User: A lone asparagine closes a helix rich in arginine and lysine on this target, small ribosomal subunit protein bS20 from Myxococcia. How does a 73-residue minibinder meet that surface?

Target: MATHKQALKRHRQSVGRAERNNYYKATMRTYIKAARLDLANGDKDAAGESVARVSRYLDRVASRGVIPKLRASRVKSRLNKALAAL

Starting binder: QTGVEALRELYQIVKARNPAAAKELIDILFPEDDYSPPQFDRAVESVHSLLQKNGIDLSLEETRRRTRRIVFQ

Folding the sequences together gives this model.
């Protein structure tokens, strides 16, 4: 009986973690798109703000284990390199 | 040439014809990590279709070369 209740609890928790991770990833994608758009338009001031915003968010989601730290670093590096070239 | 520079070049070409299509280009060419070969092929086809729809006469092969730079460099 205890193992049956524990299995149901684990299922609820795994669904909640998946939904939370999907939320973080969706927000991350929105911020990356905004930064890429600002960079593609050549808008230095807007790109500076949007790159900074997504950089902070990438650090947050990496620290939470939503994405690998190496992946977060790679995305930040590419965006910052592009920003410096404007 | 960096991938971001390549993206900006193509984006400006598309934007000159149709600003909404240029935004769609960003949606197609969103590299989260690595594209699998099927995902890359679909992206190339989507970009090529977008270009043709907007009167931009780039061959499929040239579209593939530009997309490769954008996604992987």
């Amino acid at each position: 009986m205890a193992t049956h209740k524990q299995a149901l609890k684990r299922h609820r928790q795994s669904v909640g973690r998946a939904e939370r991770n999907n939320y973080y990833k969706a927000t991350m994608r929105t911020y990356i798109k905004a930064a890429r758009l600002d960079l593609a338009n050549g808008d230095k001031d807007a790109a500076g703000e949007s790159v900074a915003r997504v950089s902070r968010y990438l650090d947050r989601v990496a620290s939470r284990g939503v994405i690998p730290k190496l992946r977060a670093s790679r995305v930040k590096s590419r965006l910052n390199k592009a920003l410096a070239a404007l | 040439q960096t991938g971001v520079e390549a993206l900006r070049e193509l984006y400006q070409i598309v934007k000159a014809r149709n600003p909404a299509a240029a935004k769609e280009l960003i949606d197609i060419l969103f590299p989260e990590d690595d594209y699998s070969p099927p995902q890359f092929d679909r992206a190339v086809e989507s970009v090529h279709s977008l270009l043709q729809k907007n009167g931009i006469d780039l061959s499929l092969e040239e579209t593939r070369r530009r997309t490769r730079r954008i996604v992987f460099q």

Reply: Its first helix lies against the target's Arg36, Leu37, Ala40 and Asn41, while its second helix and the following loop face Arg29, Lys33 and Arg71. All structures and effects here come from prediction, with no binding measurements behind them.

User: What does R8V/I26W do to the binder?

Reply: It is strongly disfavored by the calculation. Arg8 in the first helix rests on the target's Ala40, and Ile26 in the second grazes target Lys33, Arg36, Leu37 and Ala40. The mutant has no reliable placement. Valine may be too short or tryptophan too bulky, but their effects cannot be separated.

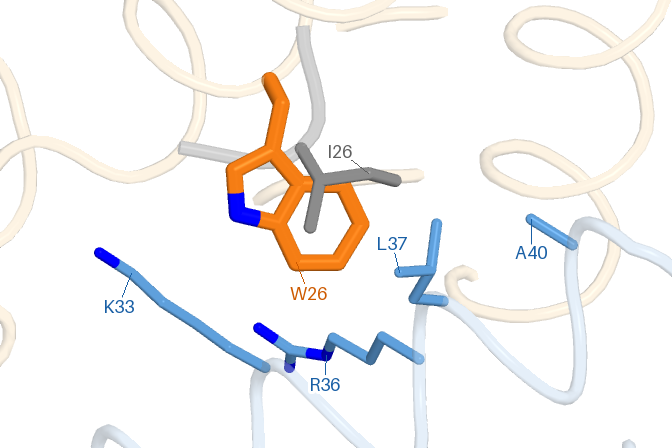
I26W beside target Lys33, Arg36, Leu37 and Ala40, with the old side chain gray, the new one orange and target residues blue. Throughout, dashed lines are the polar contacts of just the one model drawn; the text follows the consensus of the predictions, so the two can differ.

User: And F30V, in the second helix?

Reply: This mutant is predicted to bind worse, and its position becomes uncertain. Phe30 lies against the target's Arg29, Ile32 and Lys33. Valine probably cannot cover their nonpolar portions as the ring does.

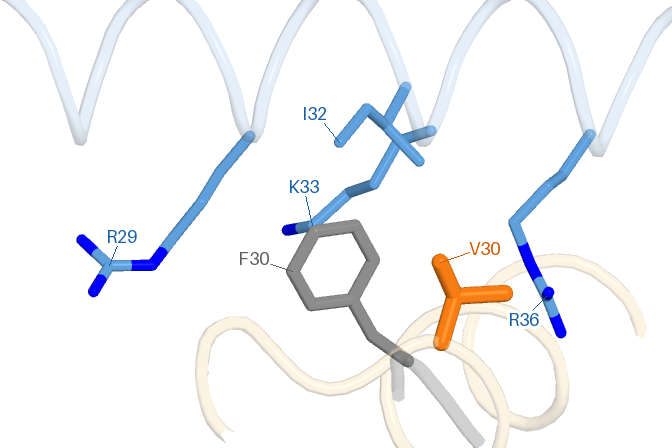
F30V laid onto the earlier pose, with target Arg29, Ile32, Lys33 and Arg36.

User: What about L7W/Y11I, both in the first helix?

Reply: Predicted binding is about the same, though in a different pose. Leu7 touches the target's Arg36, whereas tryptophan finds no lasting partner. Tyr11 covers target Leu37, Ala40 and Asn41 and hydrogen-bonds to the last; isoleucine only brushes target Ala85. The starting design stays.

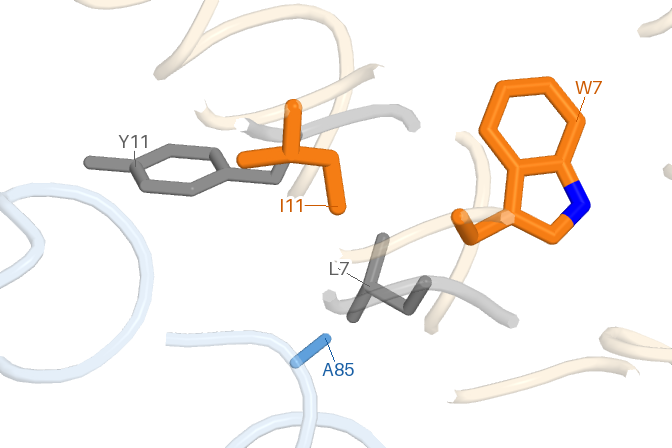
Y11I and L7W near target Ala85, with the old binder laid onto the new pose.

User: E32Q removes a charge from the loop. What follows?

Reply: The calculation is essentially indifferent, so the mutation is not kept. Glu32 forms salt bridges with the target's Arg29 and Arg71, while glutamine just skims Arg29. Other contacts rearrange, with binder Leu7 reaching target Ala40 and binder Ile26 reaching target Leu37, which may compensate.

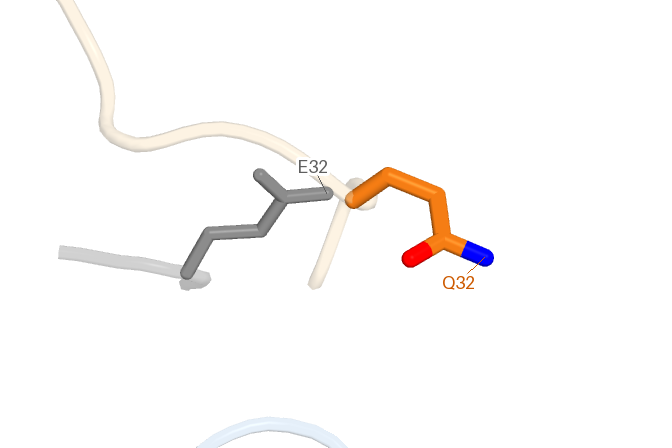
E32Q, with the old binder laid onto the new pose.

User: Q12E adds a charge to the first helix. How does it fare?

Reply: It is predicted to destabilize the complex, leaving no dependable pose. Gln12 hydrogen-bonds to the backbone of the target's Ala40. If it donates to the carbonyl there, glutamate could not take over that role.

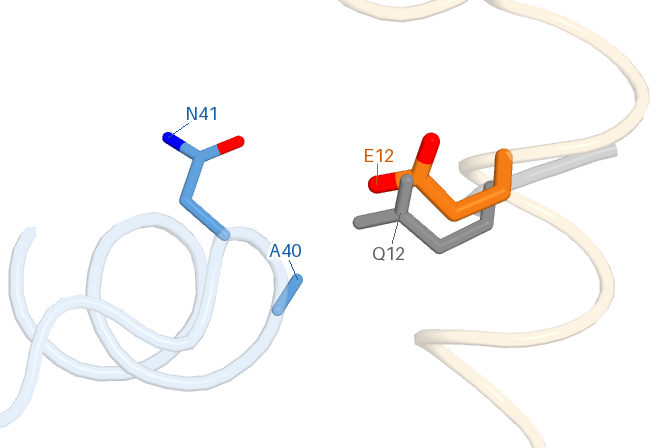
Q12E beside target Ala40 and Asn41.

User: What happens with L7M/I26V?

Reply: The pair is disfavored by the calculation, and the binder no longer settles clearly. Leu7, against the target's Arg36, becomes more flexible, and Ile26, near target Leu37, becomes shorter. Either could loosen the nonpolar fit.

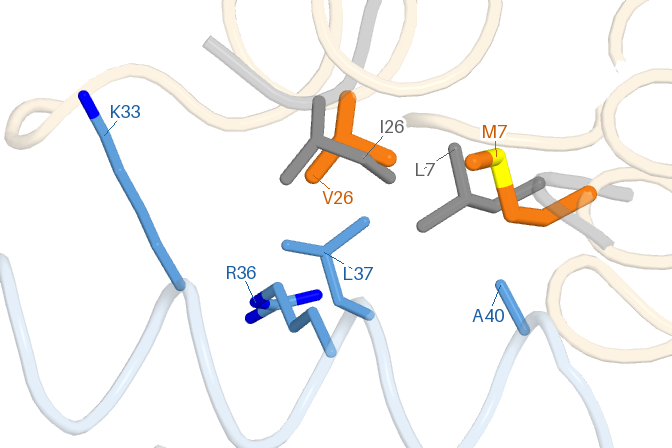
I26V and L7M with target Lys33, Arg36, Leu37 and Ala40.

User: And R8K/F72Q?

Reply: This mutant is predicted to bind far better and becomes the best design so far. Lys8 keeps arginine's contact with the target's Ala40 and adds Gly42. In the fourth helix, Phe72 grazes target Arg78, while glutamine has no regular partner. The pose shifts: binder Val4 moves from target Ala82 to Ala85 and Leu86, binder Leu7 reaches Ala40, and binder Tyr11 and Gln12 lose their hydrogen bonds. Closer nonpolar packing may explain the gain, but neither mutation can be credited alone.

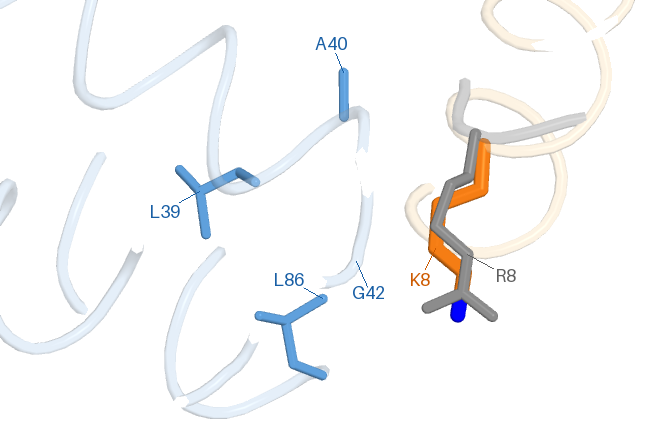
R8K with target Leu39, Ala40, Gly42 and Leu86, the old binder laid onto the new pose.

User: With those in place, what does P31A do?

Reply: It is predicted to destabilize the complex and is dropped. This loop proline has no stable target contact now, and alanine lightly touches the target's Arg29 and Lys33. Binder Val4, Lys8 and Asp27 lose target Leu86, Gly42 and Lys33, respectively, though other contacts form. The balance does not clearly explain the result.

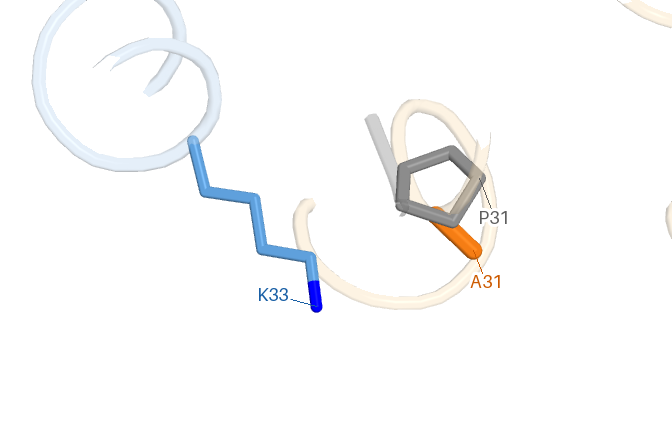
P31A near target Lys33, with the old binder laid onto the new pose.

User: How about Y11F/I28V?

Reply: The calculation favors it, making it the best design so far. Phe11 covers the target's Leu37, Ala40 and Asn41 just as tyrosine does, and binder Val4 regains target Ala82. Position 28, in the second helix, has no persistent target contact before or after. Tyrosine's hydroxyl already lacks its hydrogen bond in this pose, so shedding it may help, though the valine could contribute too.

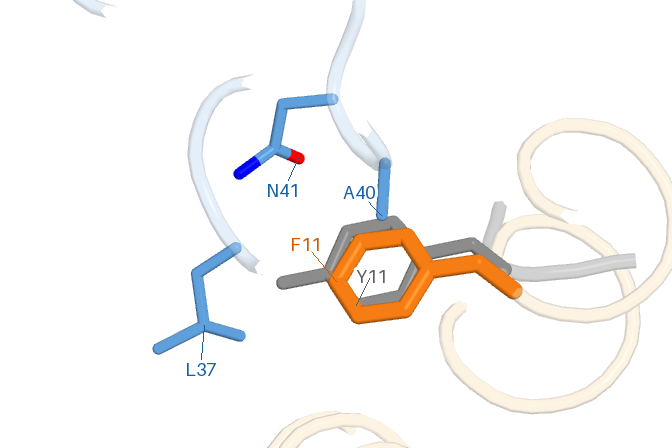
Y11F against target Leu37, Ala40 and Asn41.

User: What does F11S/Q12D do to that design?

Reply: Predicted binding is much worse, with no trustworthy pose. Serine removes the ring covering the target's Leu37, Ala40 and Asn41, and aspartate puts a charge where Gln12 skims the last two. The lost ring is a plausible cause, though it is not tested alone.

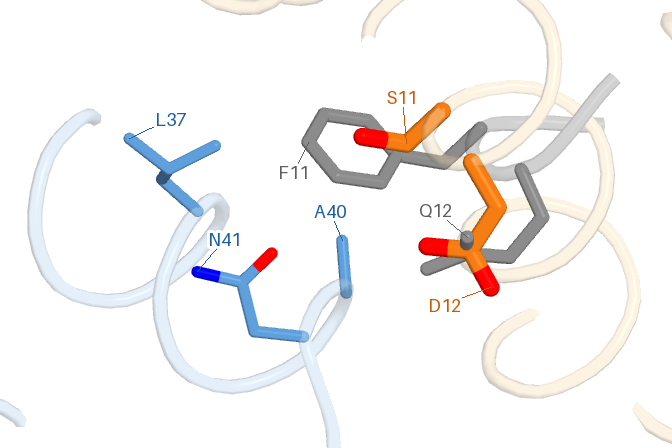
F11S and Q12D with target Leu37, Ala40 and Asn41.

User: And V4S, near the start of the first helix?

Reply: The calculation strongly disfavors it. Val4 nestles against the target's Ala82, Ala85 and Leu86. Serine keeps Ala85 and hydrogen-bonds to the Ala82 backbone, while binder Lys8 loses target Ala40. A hydrogen bond apparently cannot replace valine's fit on this nonpolar patch.

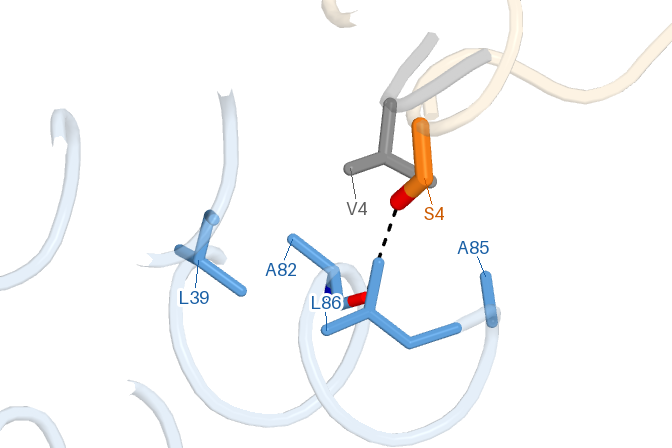
V4S with target Leu39, Ala82, Ala85 and Leu86.

User: What is the outcome of Q12V/D33S?

Reply: It is predicted to destabilize the complex greatly. The loop's Asp33 lies against the target's Arg71 and Val75 and makes a backbone hydrogen bond with Arg78; serine holds none of these. Val12 also loses glutamine's faint contact with target Ala40 and Asn41. Removing an acid among arginines may be costly, but both mutations could matter.

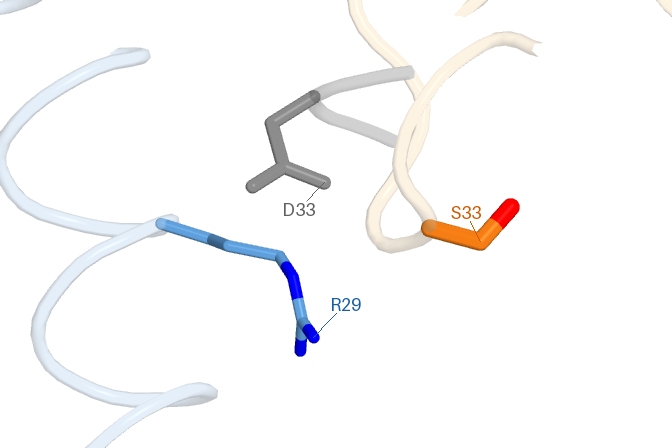
D33S near target Arg29, with the old binder laid onto the new pose.

User: What does P31A do now that Y11F/I28V is present?

Reply: Here it is predicted to bind better, and it joins the best design so far. Alanine again brushes the target's Arg29 and Lys33 where proline holds nothing, and the same contacts are lost elsewhere. This time, however, binder Asp33 gains a salt bridge with target Arg29. A freer backbone may let the acid reach it, but the opposite outcomes suggest a benefit that depends on the surrounding sequence.

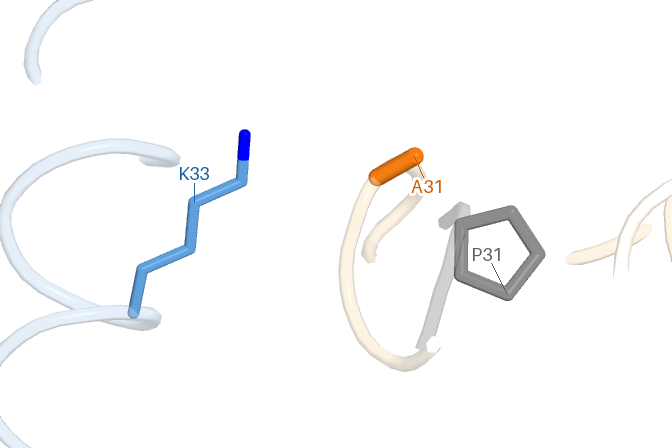
P31A beside target Lys33.

User: And F11L/Q73Y?

Reply: This pair is heavily disfavored by the calculation, and no clear arrangement emerges. Leucine replaces the flat ring over the target's Leu37, Ala40 and Asn41. Tyrosine enlarges the binder's last residue, which only grazes target Arg36 and Arg78. Poorer coverage or added bulk could be responsible.

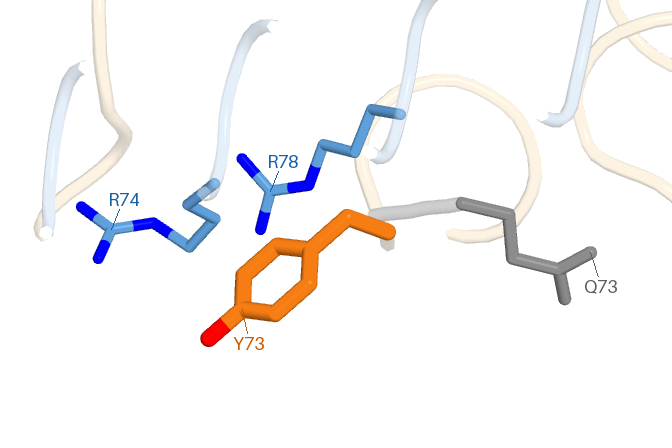
Q73Y laid onto the earlier pose, with target Arg74 and Arg78.

User: How does K8R/D33V compare?

Reply: It is predicted to bind worse. Arg8 touches the target's Ala40 just as lysine does. Val33 leans on target Arg71 but cannot make aspartate's salt bridges with Arg29 and Arg71. Binder Asp34 picks up Arg71, perhaps only partly compensating, though the restored arginine may share the blame.

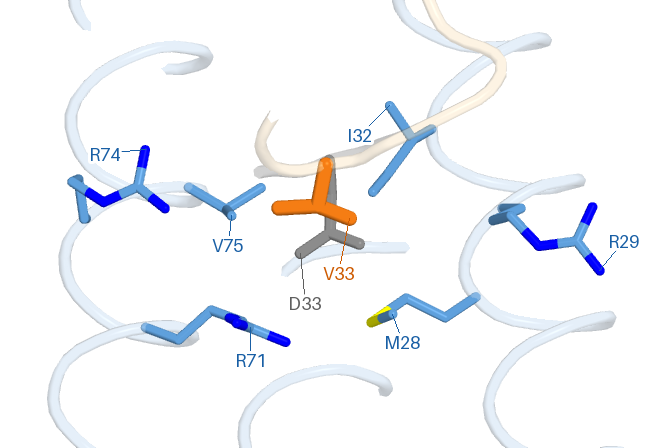
D33V with target Met28, Arg29, Ile32, Arg71, Arg74 and Val75.

User: What about F30E?

Reply: A large destabilization of the complex is predicted, with the pose left unresolved. Phe30 now rests against the target's Arg36. Glutamate offers a complementary charge, but as with valine earlier, the ring's broad surface seems to be missed.

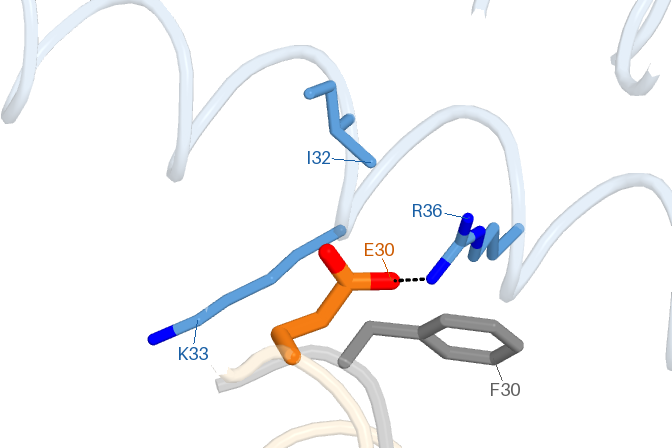
F30E with target Ile32, Lys33 and Arg36.

User: And K15I/V71F?

Reply: The mutant is predicted to bind far worse and has no convincing placement. Lys15, in the first helix, hydrogen-bonds to the target's Asn41, which isoleucine's side chain cannot do. Phenylalanine adds bulk in the fourth helix, where Val71 skims target Arg78. Either change might unseat the binder.

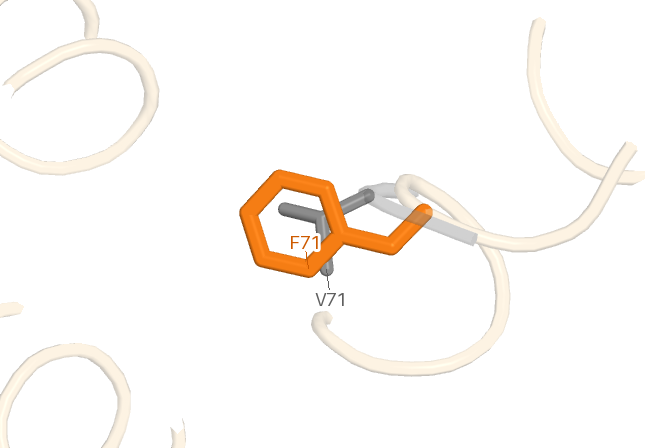
V71F laid onto the earlier pose.

User: Which design comes out best, and what does this target want?

Reply: The design carrying R8K/Y11F/I28V/P31A/F72Q is predicted to bind far better than the start, with a confidently modelled interface.

Final binder: QTGVEALKELFQIVKARNPAAAKELIDVLFAEDDYSPPQFDRAVESVHSLLQKNGIDLSLEETRRRTRRIVQQ

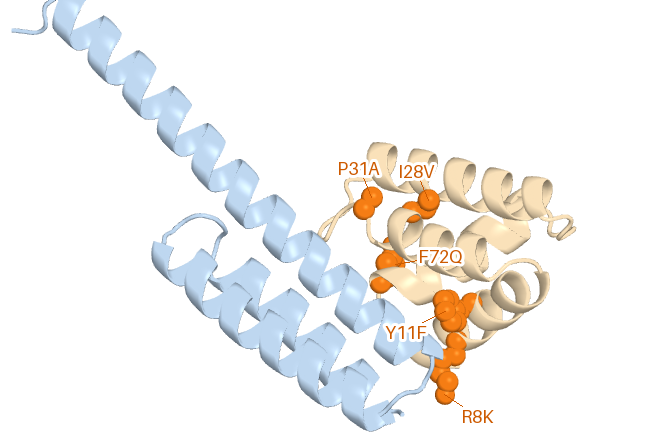
The final complex, with the target pale blue, the binder pale orange and side chains that differ from the start as orange spheres.

The predictions favor a mostly nonpolar first helix face: Val4 on the target's Ala82 and Ala85, Leu7 and the chain of Lys8 on target Ala40, and Phe11 across target Leu37, Ala40 and Asn41. Binder Lys15 adds a hydrogen bond to that asparagine. In the second helix, they favor Ile26 against target Lys33, Arg36 and Leu37, and the Phe30 ring on Arg36.

The binder's loop meets the target's arginines with acids: Glu32 pairs with Arg29, Asp33 with Arg29 and Arg71, and Asp34 with Arg74. Glu32 is dispensable in the starting design, and Ala31 helps only in the later background.

The clearest things to avoid are serine at binder position 4, valine or glutamate in place of Phe30, and glutamate at 12. Replacing Phe11, Lys15 or Asp33 also looks costly, though that evidence comes from paired mutations. Even on this basic target, the predictions favor acids in the loop and nonpolar side chains where the helices pack.